The target is a type III secretion system chaperone from Thalassomonas.

Target sequence: MMLTSSLNDLLATLCQRQGWQPITADERGYFKLRLDNIALTLFTQGDLLLMDSPVLELSKDVQQRWYQQNKVLQLMSVNPDLAQFSTYYCEQQEQLCLYNTLPSELLDIRDFEASLASFVDGIEWINNQLLN

Starting binder sequence: SDEEKAELEFEAEQIKKMIEKAEKLMKEAEENGKDNGSSSYVNFFDIIYEANQKRLKEVKEMLK

In silico complex, binder last:
Amino acid sequence: MMLTSSLNDLLATLCQRQGWQPITADERGYFKLRLDNIALTLFTQGDLLLMDSPVLELSKDVQQRWYQQNKVLQLMSVNPDLAQFSTYYCEQQEQLCLYNTLPSELLDIRDFEASLASFVDGIEWINNQLLN
Amino acid sequence: SDEEKAELEFEAEQIKKMIEKAEKLMKEAEENGKDNGSSSYVNFFDIIYEANQKRLKEVKEMLK
């Protein structure tokens, strides 16, 4: 049993409930989704479902890049709603990205929607903090 | 400065936690998951591990 069929079913249900056009995986098994201004990539790897999204574009200036990275880590440390998320640097696109993982045994559409909403809310909160 | 050093030490600590999480997830993925194209499969957590290790190295150089 491939985990991607479970993600496909969850996304199909989500799209029906929201009235959205159906979302299909690309050739690499990635589902691309945009909620407002937030670009999301959802996919599976092993027994994990992953949510991945850019948070901000990193400056080419070394000092500003350090500030951006440190600021995002500080924001994540002070908001307990973000404790389950993690960051990494996407060197190819020079972006700081956020990701979250869900176990494959998370088959309930309610848990999937809640996790997705929390991830999106977390990104929106970070972006709002960074605007100031 | 002492403030800059404290900020770098904070960042290093957070990056170490992210590396440990990625390592744990990498092991769980290998144990439980099977990929159909293991020879060409790019592990998402390998990418995260390498990026965070590179950043950690940069932070440690700044602390010297």
């Amino acid at each position: 049993m491939m985990l991607t069929s479970s993600l496909n079913d969850l996304l199909a249900t989500l799209c029906q409930r929201q009235g959205w056009q159906p979302i299909t995986a690309d050739e690499r098994g990635y589902f691309k989704l945009r909620l407002d201004n937030i670009a999301l990539t959802l996919f599976t790897q092993g027994d994990l479902l992953l949510m991945d999204s850019p948070v901000l574009e990193l400056s080419k200036d070394v000092q500003q890049r350090w500030y951006q990275q440190n600021k995002v880590l500080q924001l994540m440390s002070v908001n307990p709603d973000l404790a389950q998320f993690s960051t990494y640097y996407c060197e190819q696109q020079e972006q700081l990205c956020l990701y979250n993982t869900l176990p494959s045994e998370l088959l309930d559409i309610r848990d999937f929607e809640a996790s997705l909403a929390s991830f999106v809310d977390g990104i929106e909160w970070i972006n709002n903090q960074l605007l100031n | 400065s002492d403030e800059e050093k404290a900020e770098l030490e904070f960042e290093a600590e957070q990056i170490k936690k992210m590396i440990e999480k990625a390592e744990k997830l990498m092991k769980e993925a290998e144990e439980n998951g099977k990929d159909n194209g293991s020879s060409s499969y790019v592990n998402f957590f390998d990418i995260i591990y390498e990026a965070n290790q590179k950043r950690l190295k940069e932070v440690k150089e700044m602390l010297k």

Every structure and binding outcome here is computed, not measured.

The first mutation is A29V, in the binder's first helix. The starting design cannot be placed reliably on the target, so Ala29 has no assignable contacts. After A29V, the binder is predicted to hold on more tightly than the starting design does. Val29 rests against target Gln45, and its extra nonpolar bulk may help seat the helix. This variant becomes the working design.

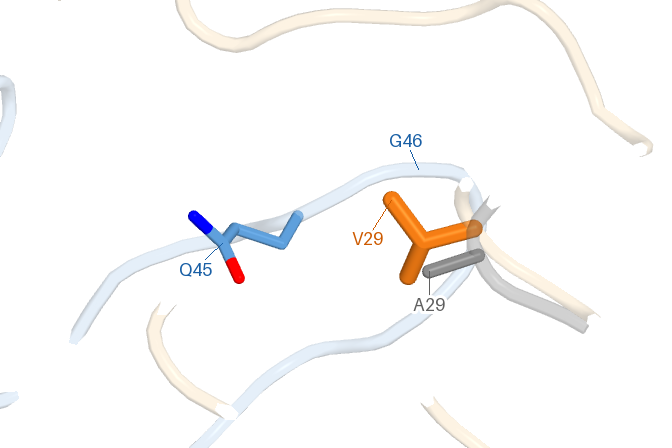
A29V beside target Gln45 and Gly46, with the old side chain in gray, the new one in orange and target residues in blue. In every panel, a dashed line is a polar contact in that particular model; only those that persist from model to model count as bonds in the text.

F10K replaces a ring that lies against Leu73, Gln74 and Ser77 on a target helix. The mutation weakens the predicted interaction and is dropped. Lys10 finds no lasting partner, and although binder Gln14 gains a hydrogen bond to the backbone of target Leu73, binder Phe44 leaves target Tyr99. A flexible, charged chain is probably a poor substitute for a broad nonpolar face.

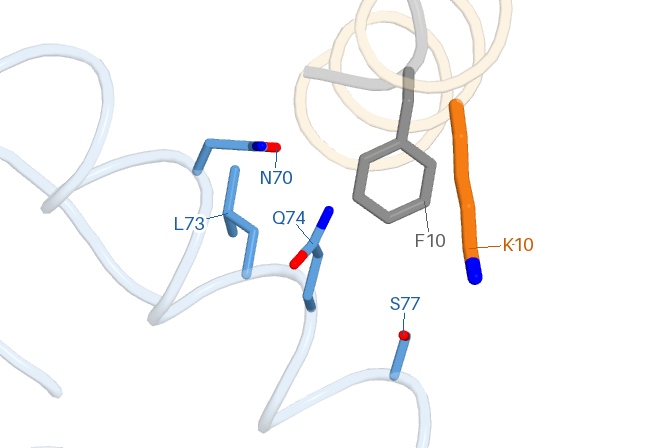
F10K with target Asn70, Leu73, Gln74 and Ser77.

M18Y changes a first-helix methionine that touches target Leu73 and Thr87. This variant's modelled grip is far looser than before, and it is discarded. The binder no longer settles into a dependable position, perhaps because the rigid, hydroxyl-tipped ring cannot fit where methionine bends into place.

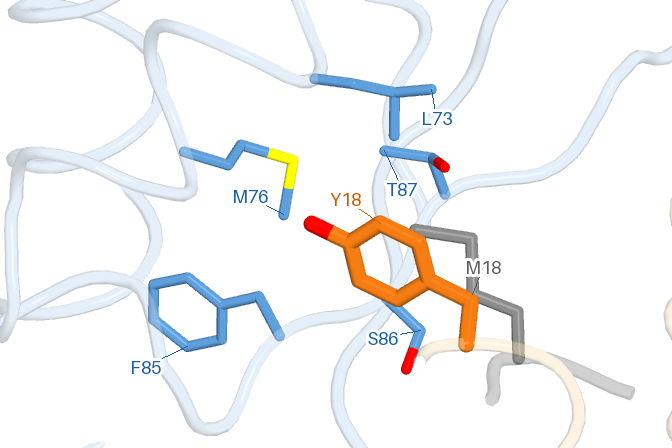
M18Y with target Leu73, Met76, Phe85, Ser86 and Thr87.

F10M, M18G and M62I come together. Binder Phe10 covers target Leu73, Gln74 and Ser77, Met18 meets Leu73 and Thr87, and Met62, in the second helix, leans on target Trp66. The variant shows much poorer predicted binding and is not kept. Its placement is uncertain. Losing the ring, putting glycine in a helix and adding a branched side chain could each contribute.

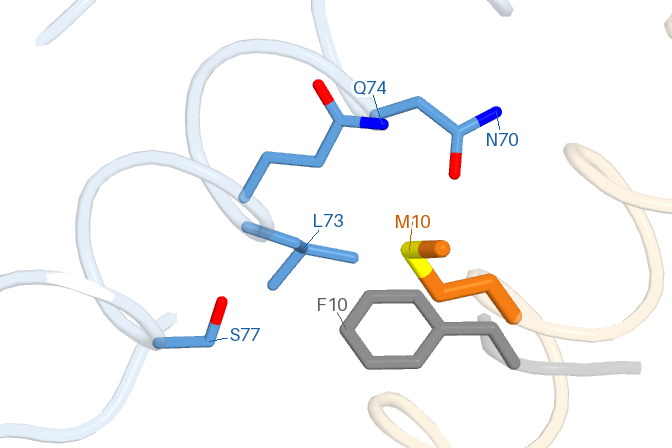
F10M with target Asn70, Leu73, Gln74 and Ser77.

K34H alters the end of the first helix, where Lys34 has no persistent contact with the target. The K34H form is predicted to grip about as tightly, so the working design stays. His34 is equally unengaged, though binder Glu28 now touches target Leu48. The position seems to lie outside the interface.

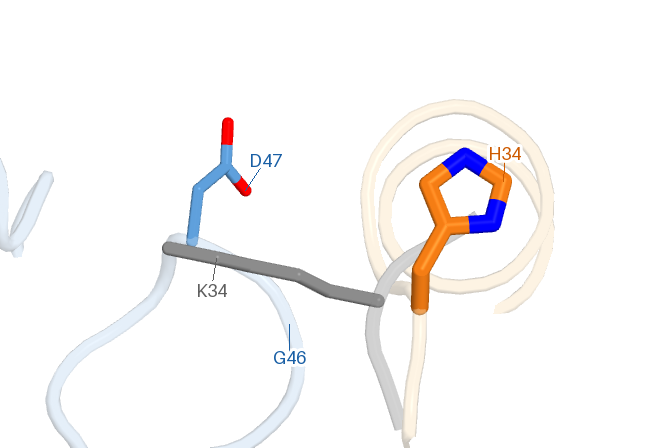
K34H near target Gly46 and Asp47.

M18A shortens the side chain that reaches target Leu73 and Thr87. After this mutation, the modelled binder holds on about as tightly as the working design, which retains Met18. Ala18 only grazes target Ser86 and Thr87. Methionine's reach thus appears dispensable, at least when its replacement is small, nonpolar and comfortable in a helix.

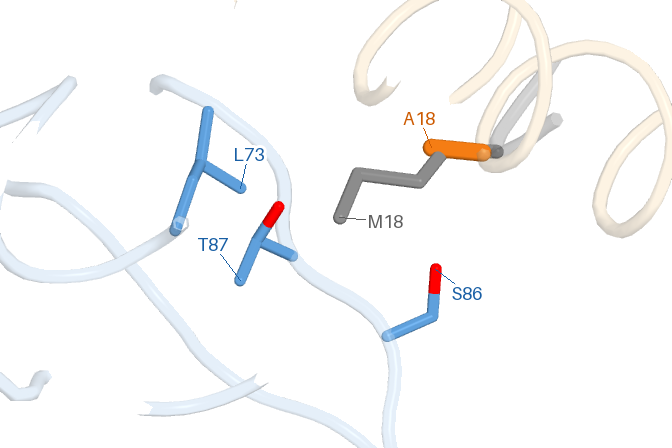
M18A with target Leu73, Ser86 and Thr87.

The next variant combines A22V, K34H and N43F. In the binder, Ala22 brushes target Tyr99, Lys34 has no regular partner, and the loop residue Asn43 lightly meets target Gln45. The combination greatly weakens the predicted interaction and is abandoned. No reliable binding arrangement emerges. Since K34H alone is neutral, added bulk at 22 or 43 is the likelier cause, but the two cannot be separated.

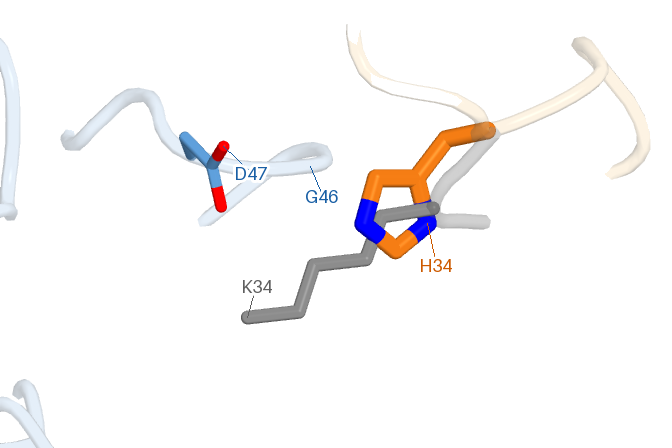
K34H, one mutation of this variant, near target Gly46 and Asp47.

A22R puts a long, charged side chain in place of the methyl group beside target Tyr99. The computed grip is much looser than before, and Ala22 stays. The binder's position again becomes uncertain. Alanine's light contact may mark a tight space with no room for arginine.

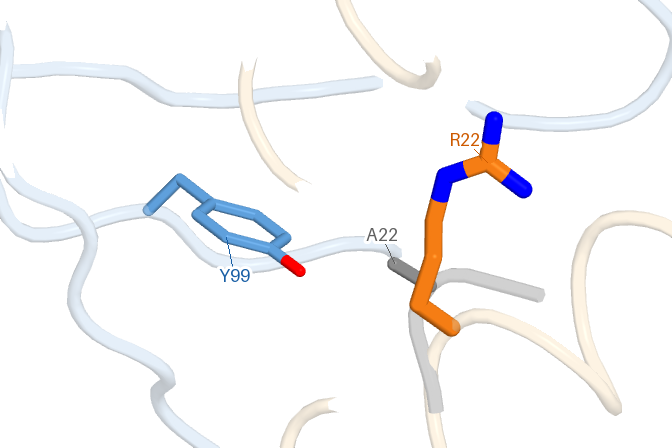
A22R beside target Tyr99.

F10Q swaps the ring over target Leu73, Gln74 and Ser77 for a neutral amide. The variant shows poorer binding in the prediction and is set aside. Gln10 keeps only a faint contact with target Ser77. As both lysine and glutamine fall short, lost nonpolar coverage is a better explanation than charge alone.

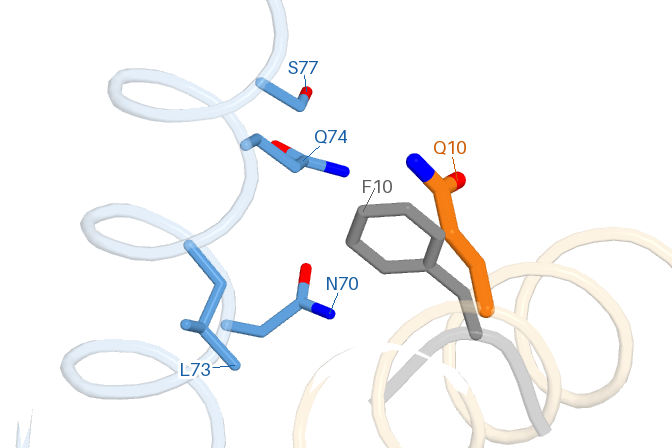
F10Q with target Asn70, Leu73, Gln74 and Ser77.

F44L is in the second helix. Binder Phe44 spreads across Phe43, Leu50, Asp52, Tyr88 and Tyr99 on the target's strands, while its backbone hydrogen-bonds to target Gln45. The F44L form is expected to grip less tightly and is not carried forward. It cannot be positioned with confidence. Leucine is also hydrophobic, so this aromatic-rich patch probably needs the size and flatness of a ring.

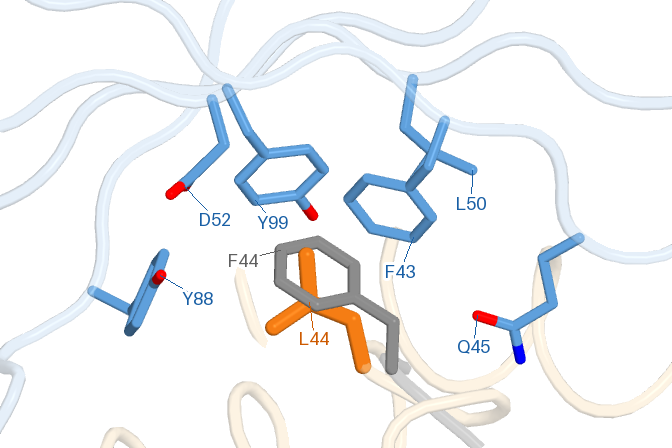
F44L with target Phe43, Gln45, Leu50, Asp52, Tyr88 and Tyr99.

V29M lengthens the side chain resting on target Gln45. After V29M, the predicted hold is about as tight as that of the working design, so Val29 remains. Met29 keeps the Gln45 contact and extends to target Leu48. Valine apparently already supplies enough nonpolar bulk here.

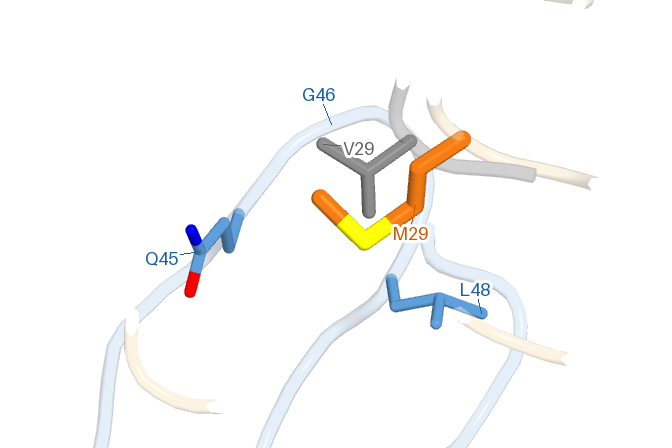
V29M with target Gln45, Gly46 and Leu48.

A51V enlarges a second-helix alanine that skims target Tyr88 and Tyr89. The mutation sharply weakens the modelled interaction and is rejected. The binder has no clear placement, suggesting that valine's branches crowd a spot where the helix passes close to the target strand.

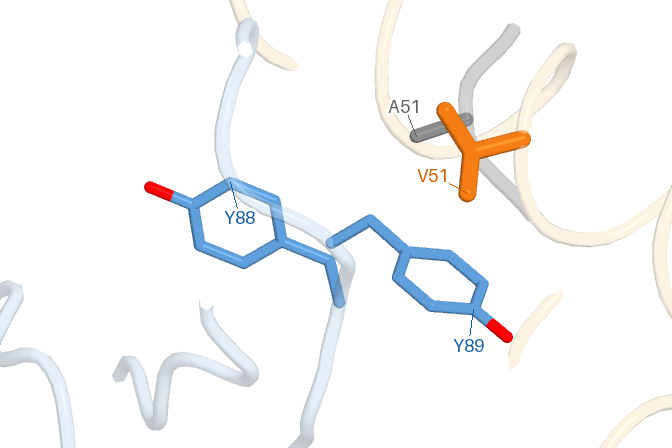
A51V with target Tyr88 and Tyr89.

E11Q removes the charge from a first-helix glutamate lying against target Leu73. The variant's predicted grip is far tighter than before, and it becomes the working design. Gln11 still touches Leu73 and hydrogen-bonds to the backbone of target Trp66. An amide can donate to a backbone carbonyl, as a carboxylate cannot, and is likely easier to bury beside leucine. Elsewhere, binder Glu28 meets target Leu48, binder Arg55 hydrogen-bonds to target Thr87, and binder Glu58 forms a salt bridge with target Arg65, while binder Phe44 loses target Asp52 and Tyr99.

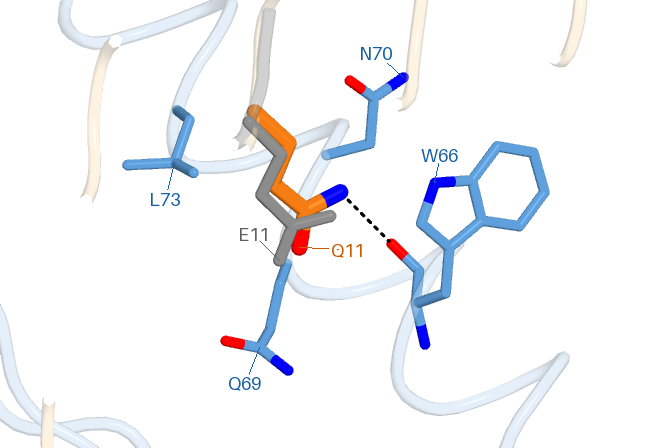
E11Q with target Trp66, Gln69, Asn70 and Leu73.

N32Y sits late in the first helix, where Asn32 just reaches Asp47 in a target loop. The variant shows essentially unchanged predicted binding and is not adopted. Tyr32 lies over target Gly46 and Asp47, and binder Gln11 picks up target Asn70. Binder Glu28, however, comes close to Asp47, and repulsion between the like charges may offset the added contact.

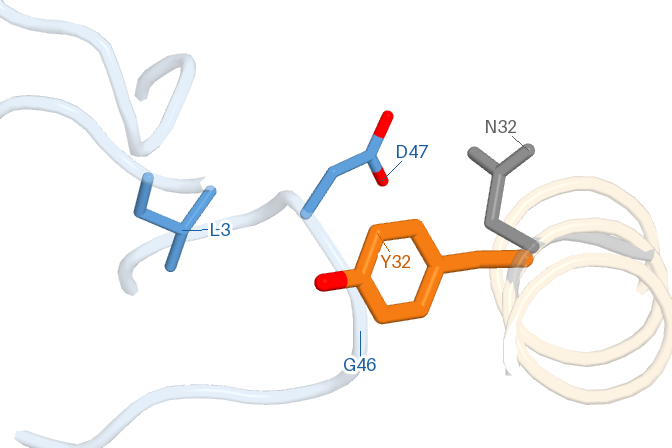
N32Y with target Leu3, Gly46 and Asp47.

M18Q introduces a polar group where methionine now touches target Leu73, Ser86 and Thr87. This form grips far less tightly in the model, and Met18 is kept. Gln18 retains Ser86 and hydrogen-bonds to the Thr87 backbone, but leaves Leu73. Some contacts appear elsewhere, while the salt bridge from binder Glu58 to target Arg65 disappears. Since alanine is tolerated, the likely problem is burying a polar amide, more than losing contact with Leu73.

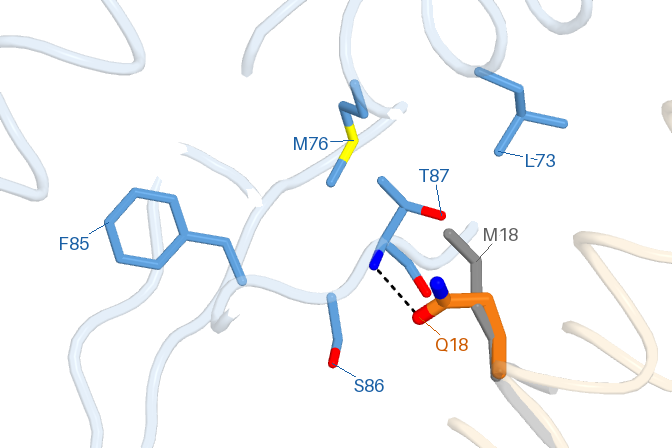
M18Q with target Leu73, Met76, Phe85, Ser86 and Thr87.

M18Q is next paired with F45L and I48V in the second helix. Binder Met18 contacts target Leu73, Ser86 and Thr87, Phe45 covers target Leu48, Leu50, Tyr99 and Thr101, and Ile48 meets target Tyr88 and Tyr99. With these mutations, the binder is predicted to hold on more loosely than the working design, which stands. Gln18 again bonds to the Thr87 backbone, Leu45 trades its hydrophobic patch for target Gln45, and Val48 keeps both tyrosines. The loss is smaller than with M18Q alone, which the contacts do not explain, so neither F45L nor I48V can be judged harmful.

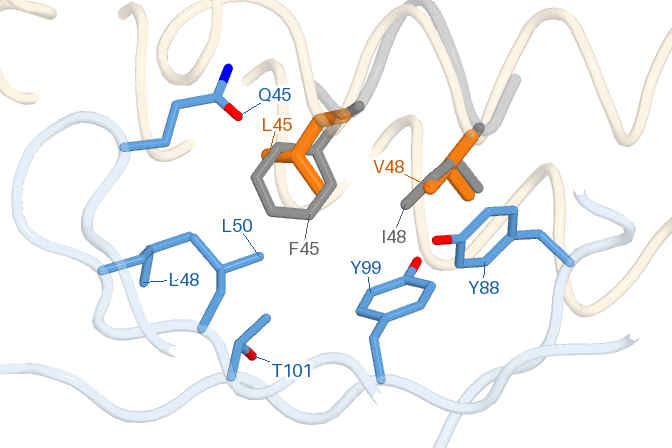
F45L and I48V with target Gln45, Leu48, Leu50, Tyr88, Tyr99 and Thr101.

E28R reverses the charge of a first-helix residue that touches target Leu48. The mutation leaves the predicted interaction about where it was and is not taken up. Arg28 keeps Leu48 and forms a salt bridge with target Asp47, while binder Met62 loses target Gln63. The charge pair may be worth little alone because water competes for both partners.

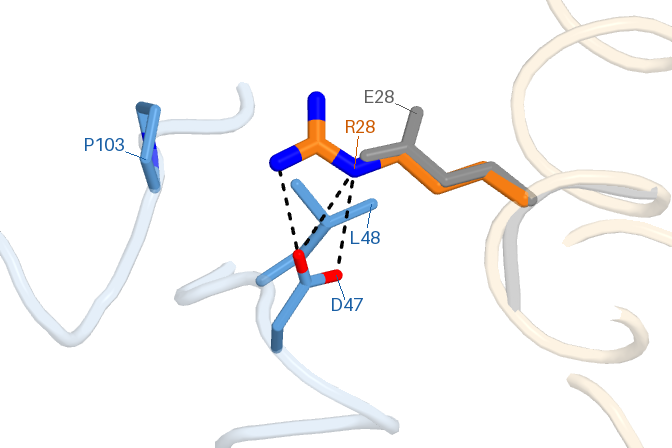
E28R with target Asp47, Leu48 and Pro103.

E28R and N32Y are now joined by R55T. Binder Glu28 touches target Leu48, Asn32 grazes target Asp47, and Arg55, in the second helix, hydrogen-bonds to target Gln69 and Thr87. The variant's computed grip is tighter than before, making it the working design. Arg28 pairs with Asp47, Tyr32 covers Gly46 and Asp47, and Thr55 only brushes target Gln69 and Tyr89. Binder Gln11 shifts from target Trp66 and Leu73 to Asn70. Arg28 may remove the repulsion seen with N32Y alone, but R55T is never tested separately, so the gain belongs to the set.

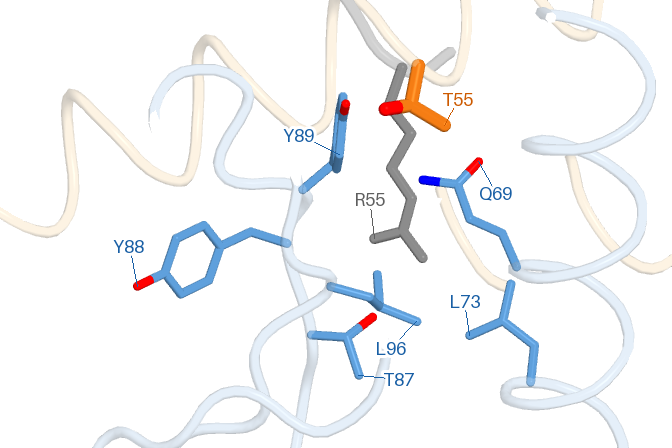
R55T with target Gln69, Leu73, Thr87, Tyr88, Tyr89 and Leu96.

A51G removes the methyl group that lightly meets target Tyr88 and Tyr89. The variant shows poorer predicted binding and is dropped. Gly51 retains only a slight touch on Tyr89, and new contacts elsewhere, including a hydrogen bond from binder Lys21 to target Ser86, do not compensate. Glycine may loosen the helix and leave a gap. With valine also disfavored, alanine looks like the best fit.

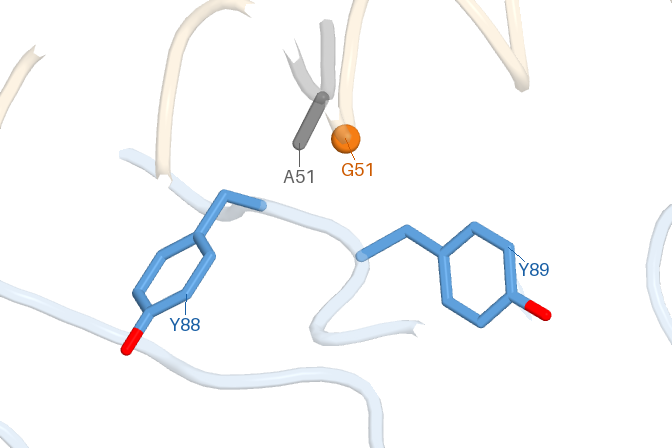
A51G with target Tyr88 and Tyr89.

The best design overall carries E11Q, E28R, A29V, N32Y and R55T. It is predicted to bind far better than the start, with a confidently modelled interface.

Final binder sequence: SDEEKAELEFQAEQIKKMIEKAEKLMKRVEEYGKDNGSSSYVNFFDIIYEANQKTLKEVKEMLK

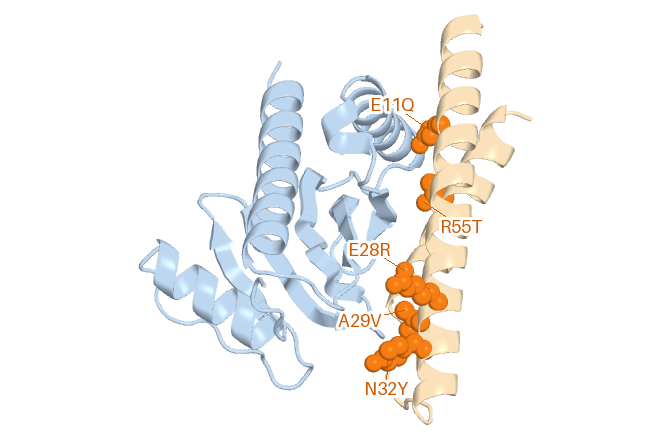
The final complex, with the target in pale blue, the binder in pale orange and side chains that differ from the start as orange spheres.

The predictions favor a binder that covers the target's strands with nonpolar side chains. Binder Phe44 lies on target Phe43, Gln45, Leu50 and Tyr88, and does better than leucine. Binder Phe45 and Ile48 extend that patch to target Tyr99, though neither is tested alone. Against the target's helices, the favored binder residues are an aromatic ring at 10, over Leu73, and a neutral amide at 11 in place of an acid, with Met62 resting on target Trp66. Position 18 suits methionine or alanine, and position 29 suits valine or methionine beside target Gln45.

Around this core, binder Arg28 and Tyr32 engage the target's Asp47 loop, with a predicted benefit seen only in the combination that includes Thr55. Binder Lys54 and Glu58 pair with target Glu91 and Arg65, and binder Lys21 and Asn52 hydrogen-bond to the target backbone, although these residues are never varied.

The predictions argue against lysine or glutamine at binder position 10, tyrosine or glutamine at 18, a bulky replacement for Ala22, and either enlarging or shrinking Ala51. A light contact need not mean spare room, and a new hydrogen bond or salt bridge does not guarantee tighter predicted binding.